An aspartate sits in a loop of the target, a clan AA aspartic protease from unclassified Ignavibacteriota, with its negative charge set between a greasy valine and leucine. It lies at the heart of the site this nanobody is designed against. All structures and outcomes here come from a structure prediction model rather than from measurement, so real binding may differ.

The target sequence: MQTIGRIEKVNLVDLGFLDLDSKIDSGASTSALHAQNIKKVKIDDKYYVIFRMLDKSHPSYEDNDIKLPLYKIKRVKSSNGFTQKRYSIQTRMKLGKKIYRIEFTLTDRKDMKYPILLGTKFLKKKFLIDVSNKFIISSQ

The starting nanobody: EVQLVESGGGLVQAGGSLRLSCVASGIDLKVFSMAWYRQPPGNERDWVATINFSNRVYADSVKGRFTVSRDNAKNTLYLQMNSLEPEDTATYYCWDVAPEIWGQGTLVTVSS

This is the structural model for those sequences.
């Protein structure tokens, strides 16, 4: 197993967003991506999600909508007990030298410090987390 | 039906240039993002370049040598490859982000 830092830089290569900070989050199951204006639409009998990547406060923000196939609809319970519906997408993420196909739930949480949270579904059986260091894989 | 067809591959000497094309049918190339990938012999498919609405991004190994572009009137994605090296030998694929599809690939062989 490879050692991963508590923060890594990743590239969402299919979407054209490079050097995004990601928090490694052993407390979350599914990875999350910060997005706004998240909508489900139906086109030619297939479902898609339309969203705006990040927000204006982020240096990588682009004022363009992204359209991707809907992967799953997830029900997520908040810390106060309310259930929220979240859409997920799949895309390719380059971390270090490897490209992974990864599921992200899309979330409009303005309190997200990092654009990406990498959850245990992605991490398990691949990585050991070094909570004391950052950019272990992404500095290689 | 959505189809992506790559062309322009072939045999070229090191230091040479090639221009790959990817013609799309059944879709509008004004879509947000398209990419080039390559698969060297005996290796996994690796990302080369992406063109999105706002910018063009490249893998470090090709930055400064390859240029991605598209012509929406011809519904065609291009990859201009200059200063080719033997390590660039691969089958090159175009990829559409939505709908998610691959082309069939075009072989590029760079001889020393």
């Amino acid at each position: 197993m490879q050692t991963i830092g508590r923060i890594e830089k990743v590239n969402l290569v299919d979407l054209g967003f490079l050097d995004l900070d990601s928090k490694i989050d052993s407390g979350a199951s599914t990875s999350a991506l910060h997005a706004q204006n998240i909508k489900k639409v139906k086109i030619d009998d297939k479902y898609y999600v339309i969203f705006r990547m990040l927000d204006k406060s982020h240096p990588s923000y682009e004022d363009n909508d992204i359209k991707l196939p809907l992967y799953k609809i997830k029900r997520v319970k908040s810390s106060n007990g309310f259930t929220q519906k979240r859409y997920s997408i799949q895309t390719r993420m380059k971390l270090g030298k490897k490209i992974y196909r990864i599921e992200f739930t899309l979330t409009d949480r303005k309190d997200m410090k990092y654009p990406i949270l990498l959850g245990t579904k992605f991490l398990k059986k691949k990585f050991l987390i070094d909570v004391s260091n950052k950019f272990i894989i992404s500095s290689q | 039906e959505v189809q992506l067809v790559e062309s322009g591959g072939g045999l070229v000497q090191a230091g040479g240039s090639l221009r790959l094309s990817c013609v799309a049918s059944g879709i509008d190339l004004k879509v947000f993002s398209m990419a080039w990938y390559r698969q060297p012999p005996g290796n996994e498919r690796d990302w080369v370049a992406t063109i999105n609405f706002s910018n063009r991004v490249y893998a470090d190994s090709v930055k400064g040598r390859f240029t991605v572009s598209r012509d929406n009137a011809k519904n065609t994605l291009y990859l201009q490859m200059n200063s080719l090296e033997p390590e660039d030998t691969a089958t090159y694929y175009c990829w559409d982000v939505a709908p998610e599809i691959w082309g069939q690939g075009t072989l590029v062989t760079v001889s020393s």

Residues are numbered sequentially along each chain, not by an antibody scheme. That aspartate is target Asp14, and it takes hydrogen bonds from the nanobody's Tyr37 and Trp95, which also lean on target Arg92. The nanobody's CDR2 follows the target from Val13 to Leu18 and reaches across to Glu62. Each step makes a few swaps in the current lead, the best design so far.

What does Phe32→Val/Ser33→Ile do in CDR1, where Phe32 has no steady partner and Ser33 only grazes target Asp14 and Leu15? Predicted affinity falls, and the starting design stays. Ile33 settles against target Leu15 and Ile66, but hydrogen bonds from binder Tyr37 and Trp95 disappear, as does the salt bridge from binder Asp46 to target Lys94. Those losses may outweigh the new packing.

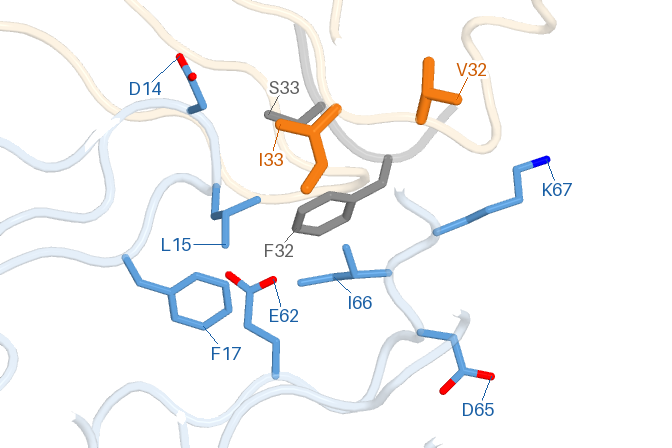
Ser33→Ile and Phe32→Val, with old side chains in gray, new ones in orange, and target residues including Asp14, Leu15 and Ile66 in blue. These views use one predicted model apiece and draw its polar contacts as dashes; the description keeps to bonds found in a majority of the models.

How about Phe32→Tyr/Asn52→Leu, which changes the idle Phe32 and a CDR2 asparagine that hydrogen-bonds to target Glu62 and the Leu15 backbone? The design is predicted to bind far worse and is dropped. Tyr32 finds a hydrogen bond to target Tyr48, and Leu52 rests on target Leu15 and Ile66. A leucine side chain cannot replace the asparagine's hydrogen bonds, which is a likely cost.

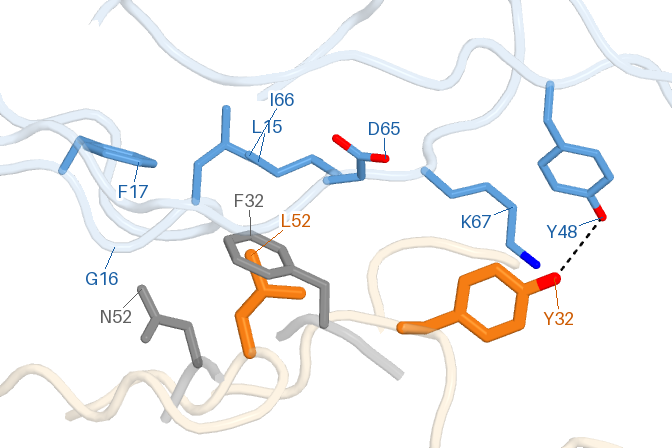
Asn52→Leu and Phe32→Tyr beside target Leu15, Tyr48 and Ile66.

Ala35 in CDR1 just brushes target Asp14, and Asn55 in CDR2 hydrogen-bonds to target Glu62, so what comes of Ala35→Leu/Asn55→Asp? It ranks far lower than the starting design, and the nanobody can no longer be placed reliably. Asp55 might repel Glu62, or Leu35 might crowd a tight spot, but there are no dependable contacts to check either idea against.

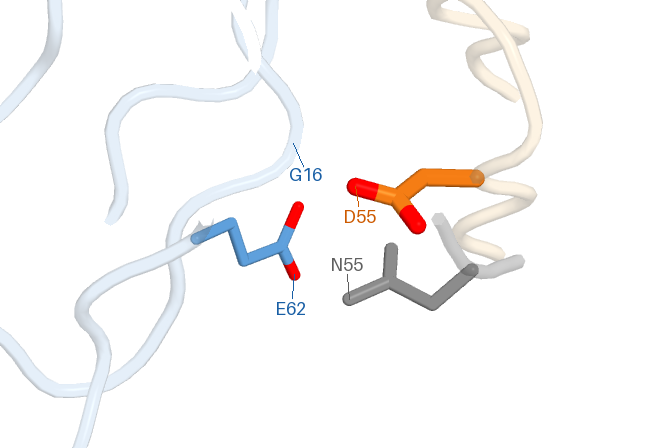
Asn55→Asp with target Gly16 and Glu62.

What if Asn55→Lys/Ala98→Asn changes that same partner of Glu62, along with a CDR3 alanine that skims target Tyr48 and Lys67 through Pro69? Predicted affinity rises, and this becomes the current lead. Lys55 lies along target Gly16 and Glu62 and hydrogen-bonds to the Gly16 backbone, while Asn98 meets Tyr48 and Pro69. Binder Asn52 gives up its bond to Glu62. A positive charge near that glutamate and fuller CDR3 contact could each contribute.

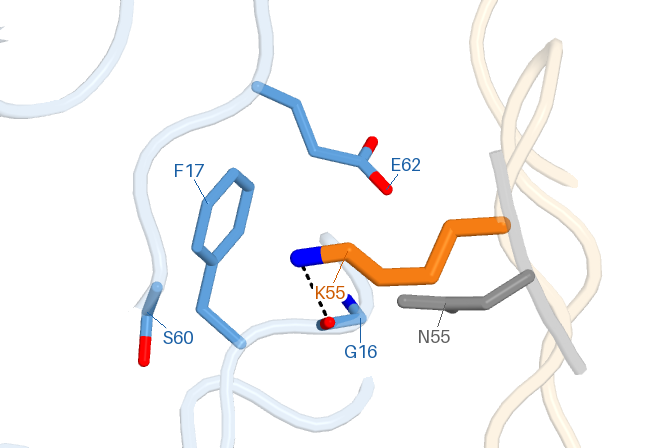
Asn55→Lys among target Gly16, Phe17, Ser60 and Glu62.

With Phe32 now resting on target Tyr48 and Lys67, and Glu100 in CDR3 forming salt bridges with target Arg92 and Arg101, how does Phe32→Arg/Glu100→Asp fare? The pair is predicted to impair binding and is left behind. Asp100 keeps both bridges, but Arg32 finds no lasting partner, and binder Tyr37 loses its hydrogen bond to Arg92. That bond and the missing aromatic packing may account for the decline.

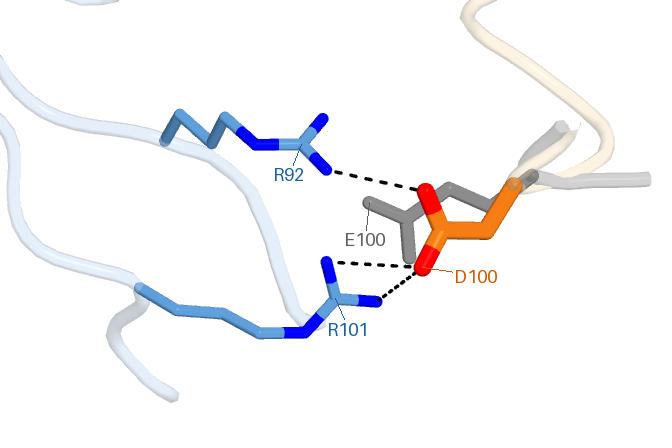
Glu100→Asp facing target Arg92 and Arg101.

What follows from Val57→Ile/Asn98→Pro, given that Val57 in CDR2 sits on target Gly16 and Leu18, and Asn98 on target Tyr48 and Pro69? Predicted affinity falls sharply, so neither swap is kept. Ile57 touches the same residues as the valine, while Pro98 keeps Pro69 but loses Tyr48. Proline may constrain CDR3 awkwardly, though the contacts alone do not explain so large a drop.

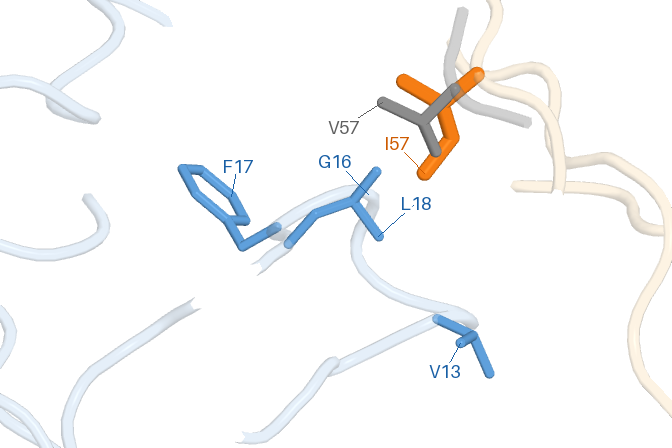
Val57→Ile next to target Val13, Gly16, Phe17 and Leu18.

Where does Ser33→Ile/Val57→Phe land, with Ser33 now hydrogen-bonded to the target's Asp14 backbone and Val57 still on Gly16 and Leu18? It ranks far below the current lead. Ile33 trades the hydrogen bond for contact with target Leu15 and Ile66, and Phe57 gains no new partner. Binder Lys55 also loses its bond to Gly16, and Phe32 slips off target Lys67, which suggests that the added bulk unsettles nearby contacts in this design.

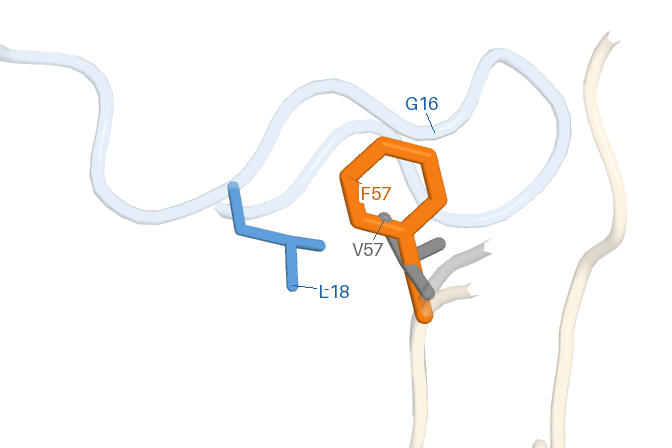
Val57→Phe with target Gly16 and Leu18.

And Ser33→Ile/Asn52→Arg, which replaces two residues bonded to the target backbone, at Asp14 and Leu15 respectively? This design is predicted to bind better and takes over as the current lead. Ile33 again lies against target Leu15 and Ile66. Arg52 hydrogen-bonds to the target backbone at Leu15 and Gly16, rests on Phe17 and forms a salt bridge with Glu62, while binder Lys55 releases Gly16. Arginine's reach, charge and hydrogen-bond donors seem well suited here, although it may need Ile33 alongside it.

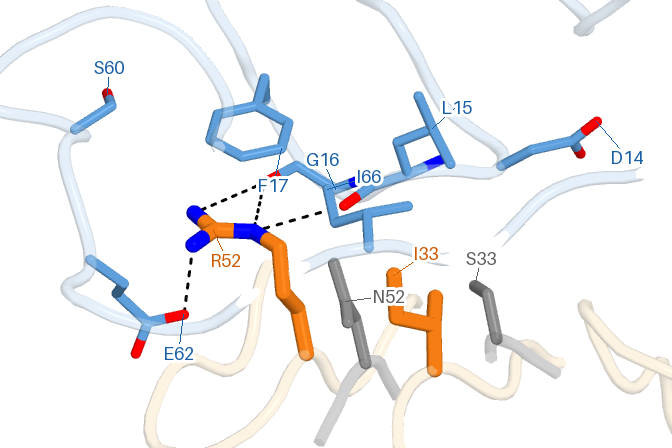
Asn52→Arg and Ser33→Ile amid target Leu15, Gly16, Phe17, Glu62 and Ile66.

Phe53 in CDR2 now covers target Glu62, Asn64 and Ile66, and Asn98 touches target Tyr48, so what is the effect of Phe53→Gly/Asn98→Thr? The step is predicted to be harmful and is discarded. Thr98 keeps Tyr48 and adds a hydrogen bond to the target's Lys67 backbone, but Gly53 holds on to nothing, and binder Glu100 loses its bridge to target Arg92. Losing the ring, the bridge or both could be responsible.

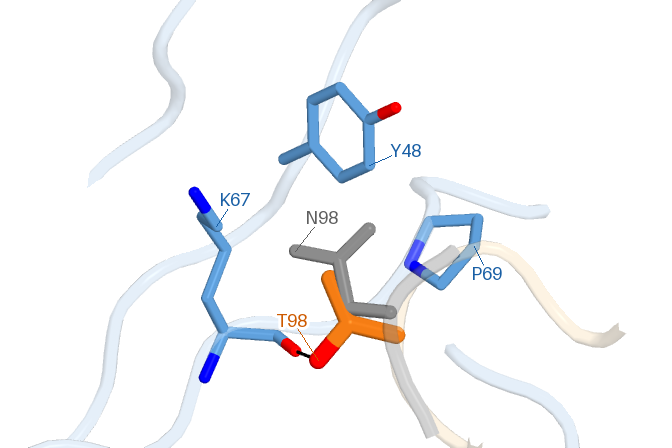
Asn98→Thr near target Tyr48, Lys67 and Pro69.

What happens with Thr50→Ala/Arg52→Asn, which alters that arginine's network and a CDR2 threonine that bonds to the target's Val13 backbone and touches Gly16? Predicted affinity falls steeply, and the current lead stands. Ala50 hardly reaches Val13, and Asn52 keeps only the bond to the Leu15 backbone. Binder Lys55 regains its bond to Gly16, but that apparently cannot make up for a thinner set of contacts along this stretch and the lost salt bridge.

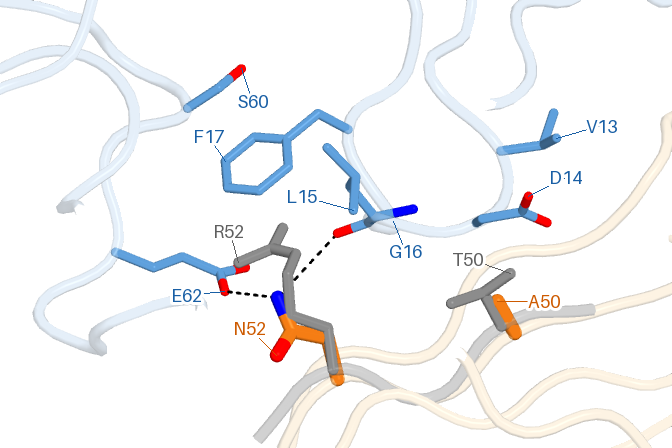
Arg52→Asn and Thr50→Ala with target Val13 through Phe17, Ser60 and Glu62.

How does Tyr58→Asp/Glu100→Asp compare, when Tyr58 in CDR2 only grazes target Leu18, and Glu100 bridges target Arg92 and Arg101 while sitting near the like-charged Asp14? Predicted affinity is about unchanged, so the swaps are not adopted. Asp58 stays at the fringe, and the shorter Asp100 keeps both bridges without coming so close to Asp14. The main contacts survive, which probably explains the tie.

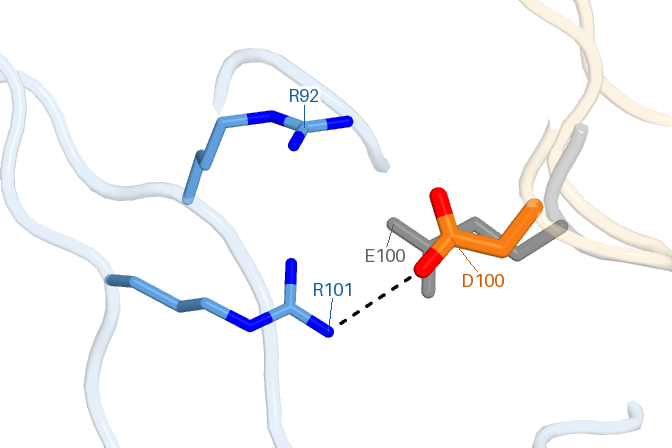
Glu100→Asp alongside target Arg92 and Arg101.

What about Thr50→Arg/Asn98→Val, replacing the threonine at target Val13 and Gly16 and the asparagine at target Tyr48? This variant is predicted to bind far worse and is set aside. No trustworthy arrangement of the complex emerges. One guess is that arginine is too large for the place where threonine meets the target backbone.

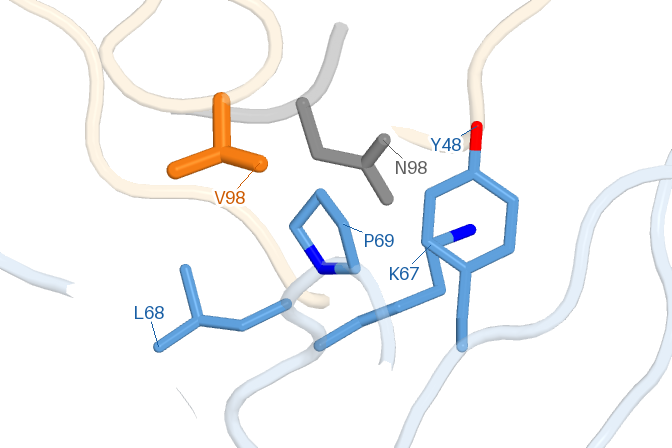
Asn98→Val with target Tyr48, Lys67, Leu68 and Pro69.

What does Thr50→Val/Phe53→Ser/Lys55→Arg/Glu100→Ala bring? Going in, Thr50 bonds to the target's Val13 backbone, Phe53 covers the patch around Asn64, Lys55 brushes Glu62, and Glu100 pairs with Arg92 and Arg101. The result ranks far lower and is not kept. Its position on the target is too uncertain to read, though removing a hydroxyl, a ring and a charge together plausibly strips away too many contacts.

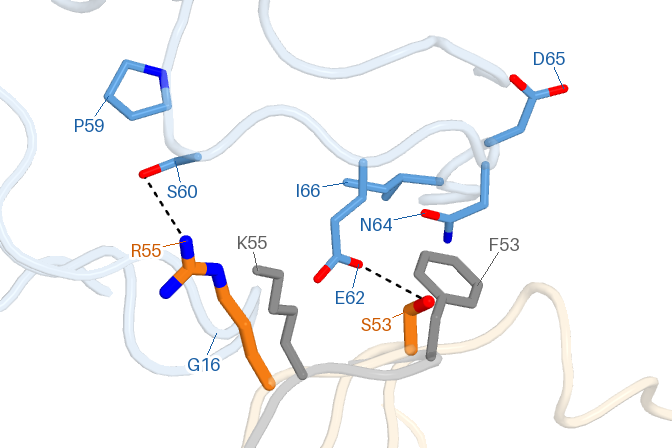
Phe53→Ser and Lys55→Arg near target Gly16, Glu62, Asn64 and Ile66.

How does Phe32→Asp/Val97→Thr/Pro99→Asn/Glu100→Arg turn out? Phe32 and Pro99 have no stable partners at this point, Val97 in CDR3 skims target Leu15 and Leu68, and Glu100 still bridges the two target arginines close to Asp14. The combination is predicted to improve binding and becomes the current lead. Thr97 presses against Asp14 and hydrogen-bonds to its backbone, while Arg100 lies on target Pro69 and bonds to the Gln90 backbone. Binder Trp95 regains its bond to Asp14, and Asp32 and Asn99 make no steady contact. Better polar pairing around Asp14 may outweigh the lost salt bridges, but no single swap can take the credit.

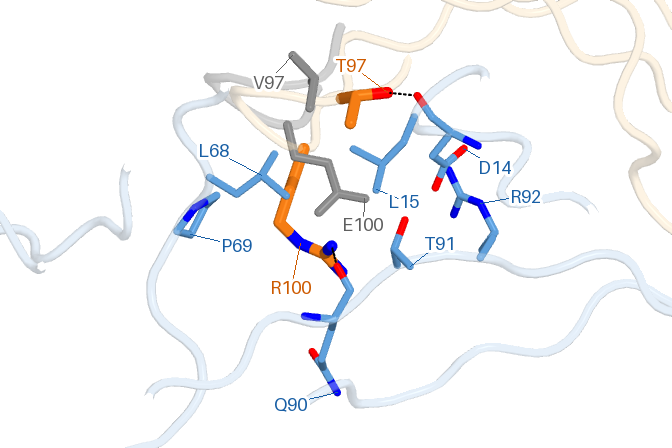
Glu100→Arg and Val97→Thr among target Asp14, Pro69, Gln90 and Arg92.

What if Phe53→Gly/Val57→Phe removes the ring over target Glu62, Asn64 and Ile66 and puts one where valine meets Gly16 and Leu18? The design ranks about level, and the current lead stays. Gly53 loses those contacts and Phe57 keeps the valine's, while binder Lys55 gains a salt bridge to Glu62 that may compensate. Both swaps appeared earlier in lower-ranked designs, so their effects seem to depend on the surrounding sequence.

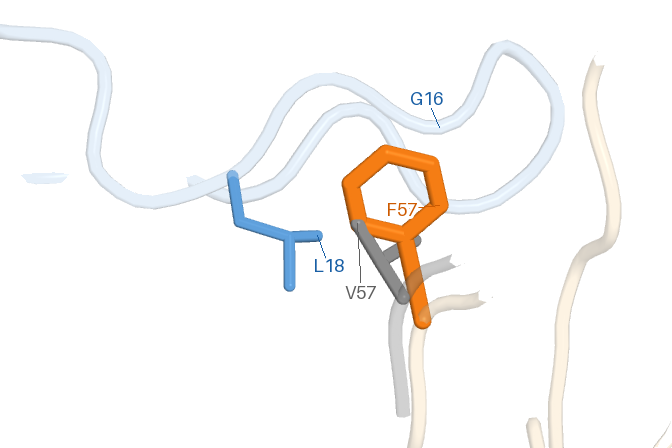
Val57→Phe beside target Gly16 and Leu18.

With Lys55 lying on target Glu62 and Thr97 bonded to the target's Asp14 backbone, what does Lys55→Ile/Thr97→Glu change? It is predicted to be roughly harmless, with no clear gain, and is not carried forward. Ile55 still rests on Glu62. Glu97 touches target Asp14, Leu15 and Leu68 and hydrogen-bonds to Thr91, but it gives up the backbone bond and puts a negative charge near Asp14. These effects may cancel.

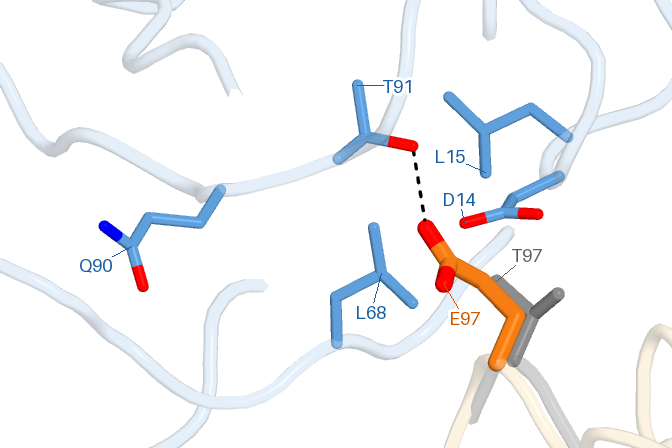
Thr97→Glu with target Asp14, Leu15, Leu68 and Thr91.

The best design overall carries Phe32→Asp/Ser33→Ile/Asn52→Arg/Asn55→Lys/Val97→Thr/Ala98→Asn/Pro99→Asn/Glu100→Arg. It is predicted to bind far better than the starting nanobody, and its interface is modelled with confidence.

Its sequence: EVQLVESGGGLVQAGGSLRLSCVASGIDLKVDIMAWYRQPPGNERDWVATIRFSKRVYADSVKGRFTVSRDNAKNTLYLQMNSLEPEDTATYYCWDTNNRIWGQGTLVTVSS

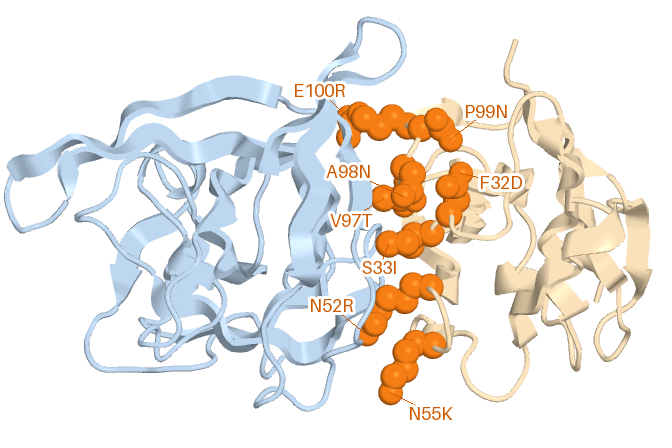
The whole final complex, with the target in pale blue, the nanobody in pale orange and side chains that differ from the start as orange spheres.

The predictions favor a binder that hydrogen-bonds to the target backbone from Val13 to Gly16. That means a small hydroxyl side chain at binder position 50, an arginine at 52 that also pairs with target Glu62, and, in the best design, a threonine at 97, though glutamate looks tolerable there. Hydrophobic side chains flank these bonds, with Ile33 on target Leu15 and Ile66, and Trp47 and Val57 on target Leu18. Binder Tyr37, Trp95 and Trp102 supply aromatic contacts around target Asp14 and Arg92, and Asp46 pairs with target Lys94, although no step tests these four or Trp47.

There appears to be more freedom at binder positions 53, 55 and 58, and position 100 can either pair an acid with the target's arginines or extend an arginine toward Pro69 and Gln90. The predictions disfavor designs that replace Thr50, put leucine at 52 or return it to asparagine, bring proline into 98, or combine a bulkier residue at 35 with an acid at 55. Since every swap comes with at least one other, these warnings are firmest for the combinations actually tried.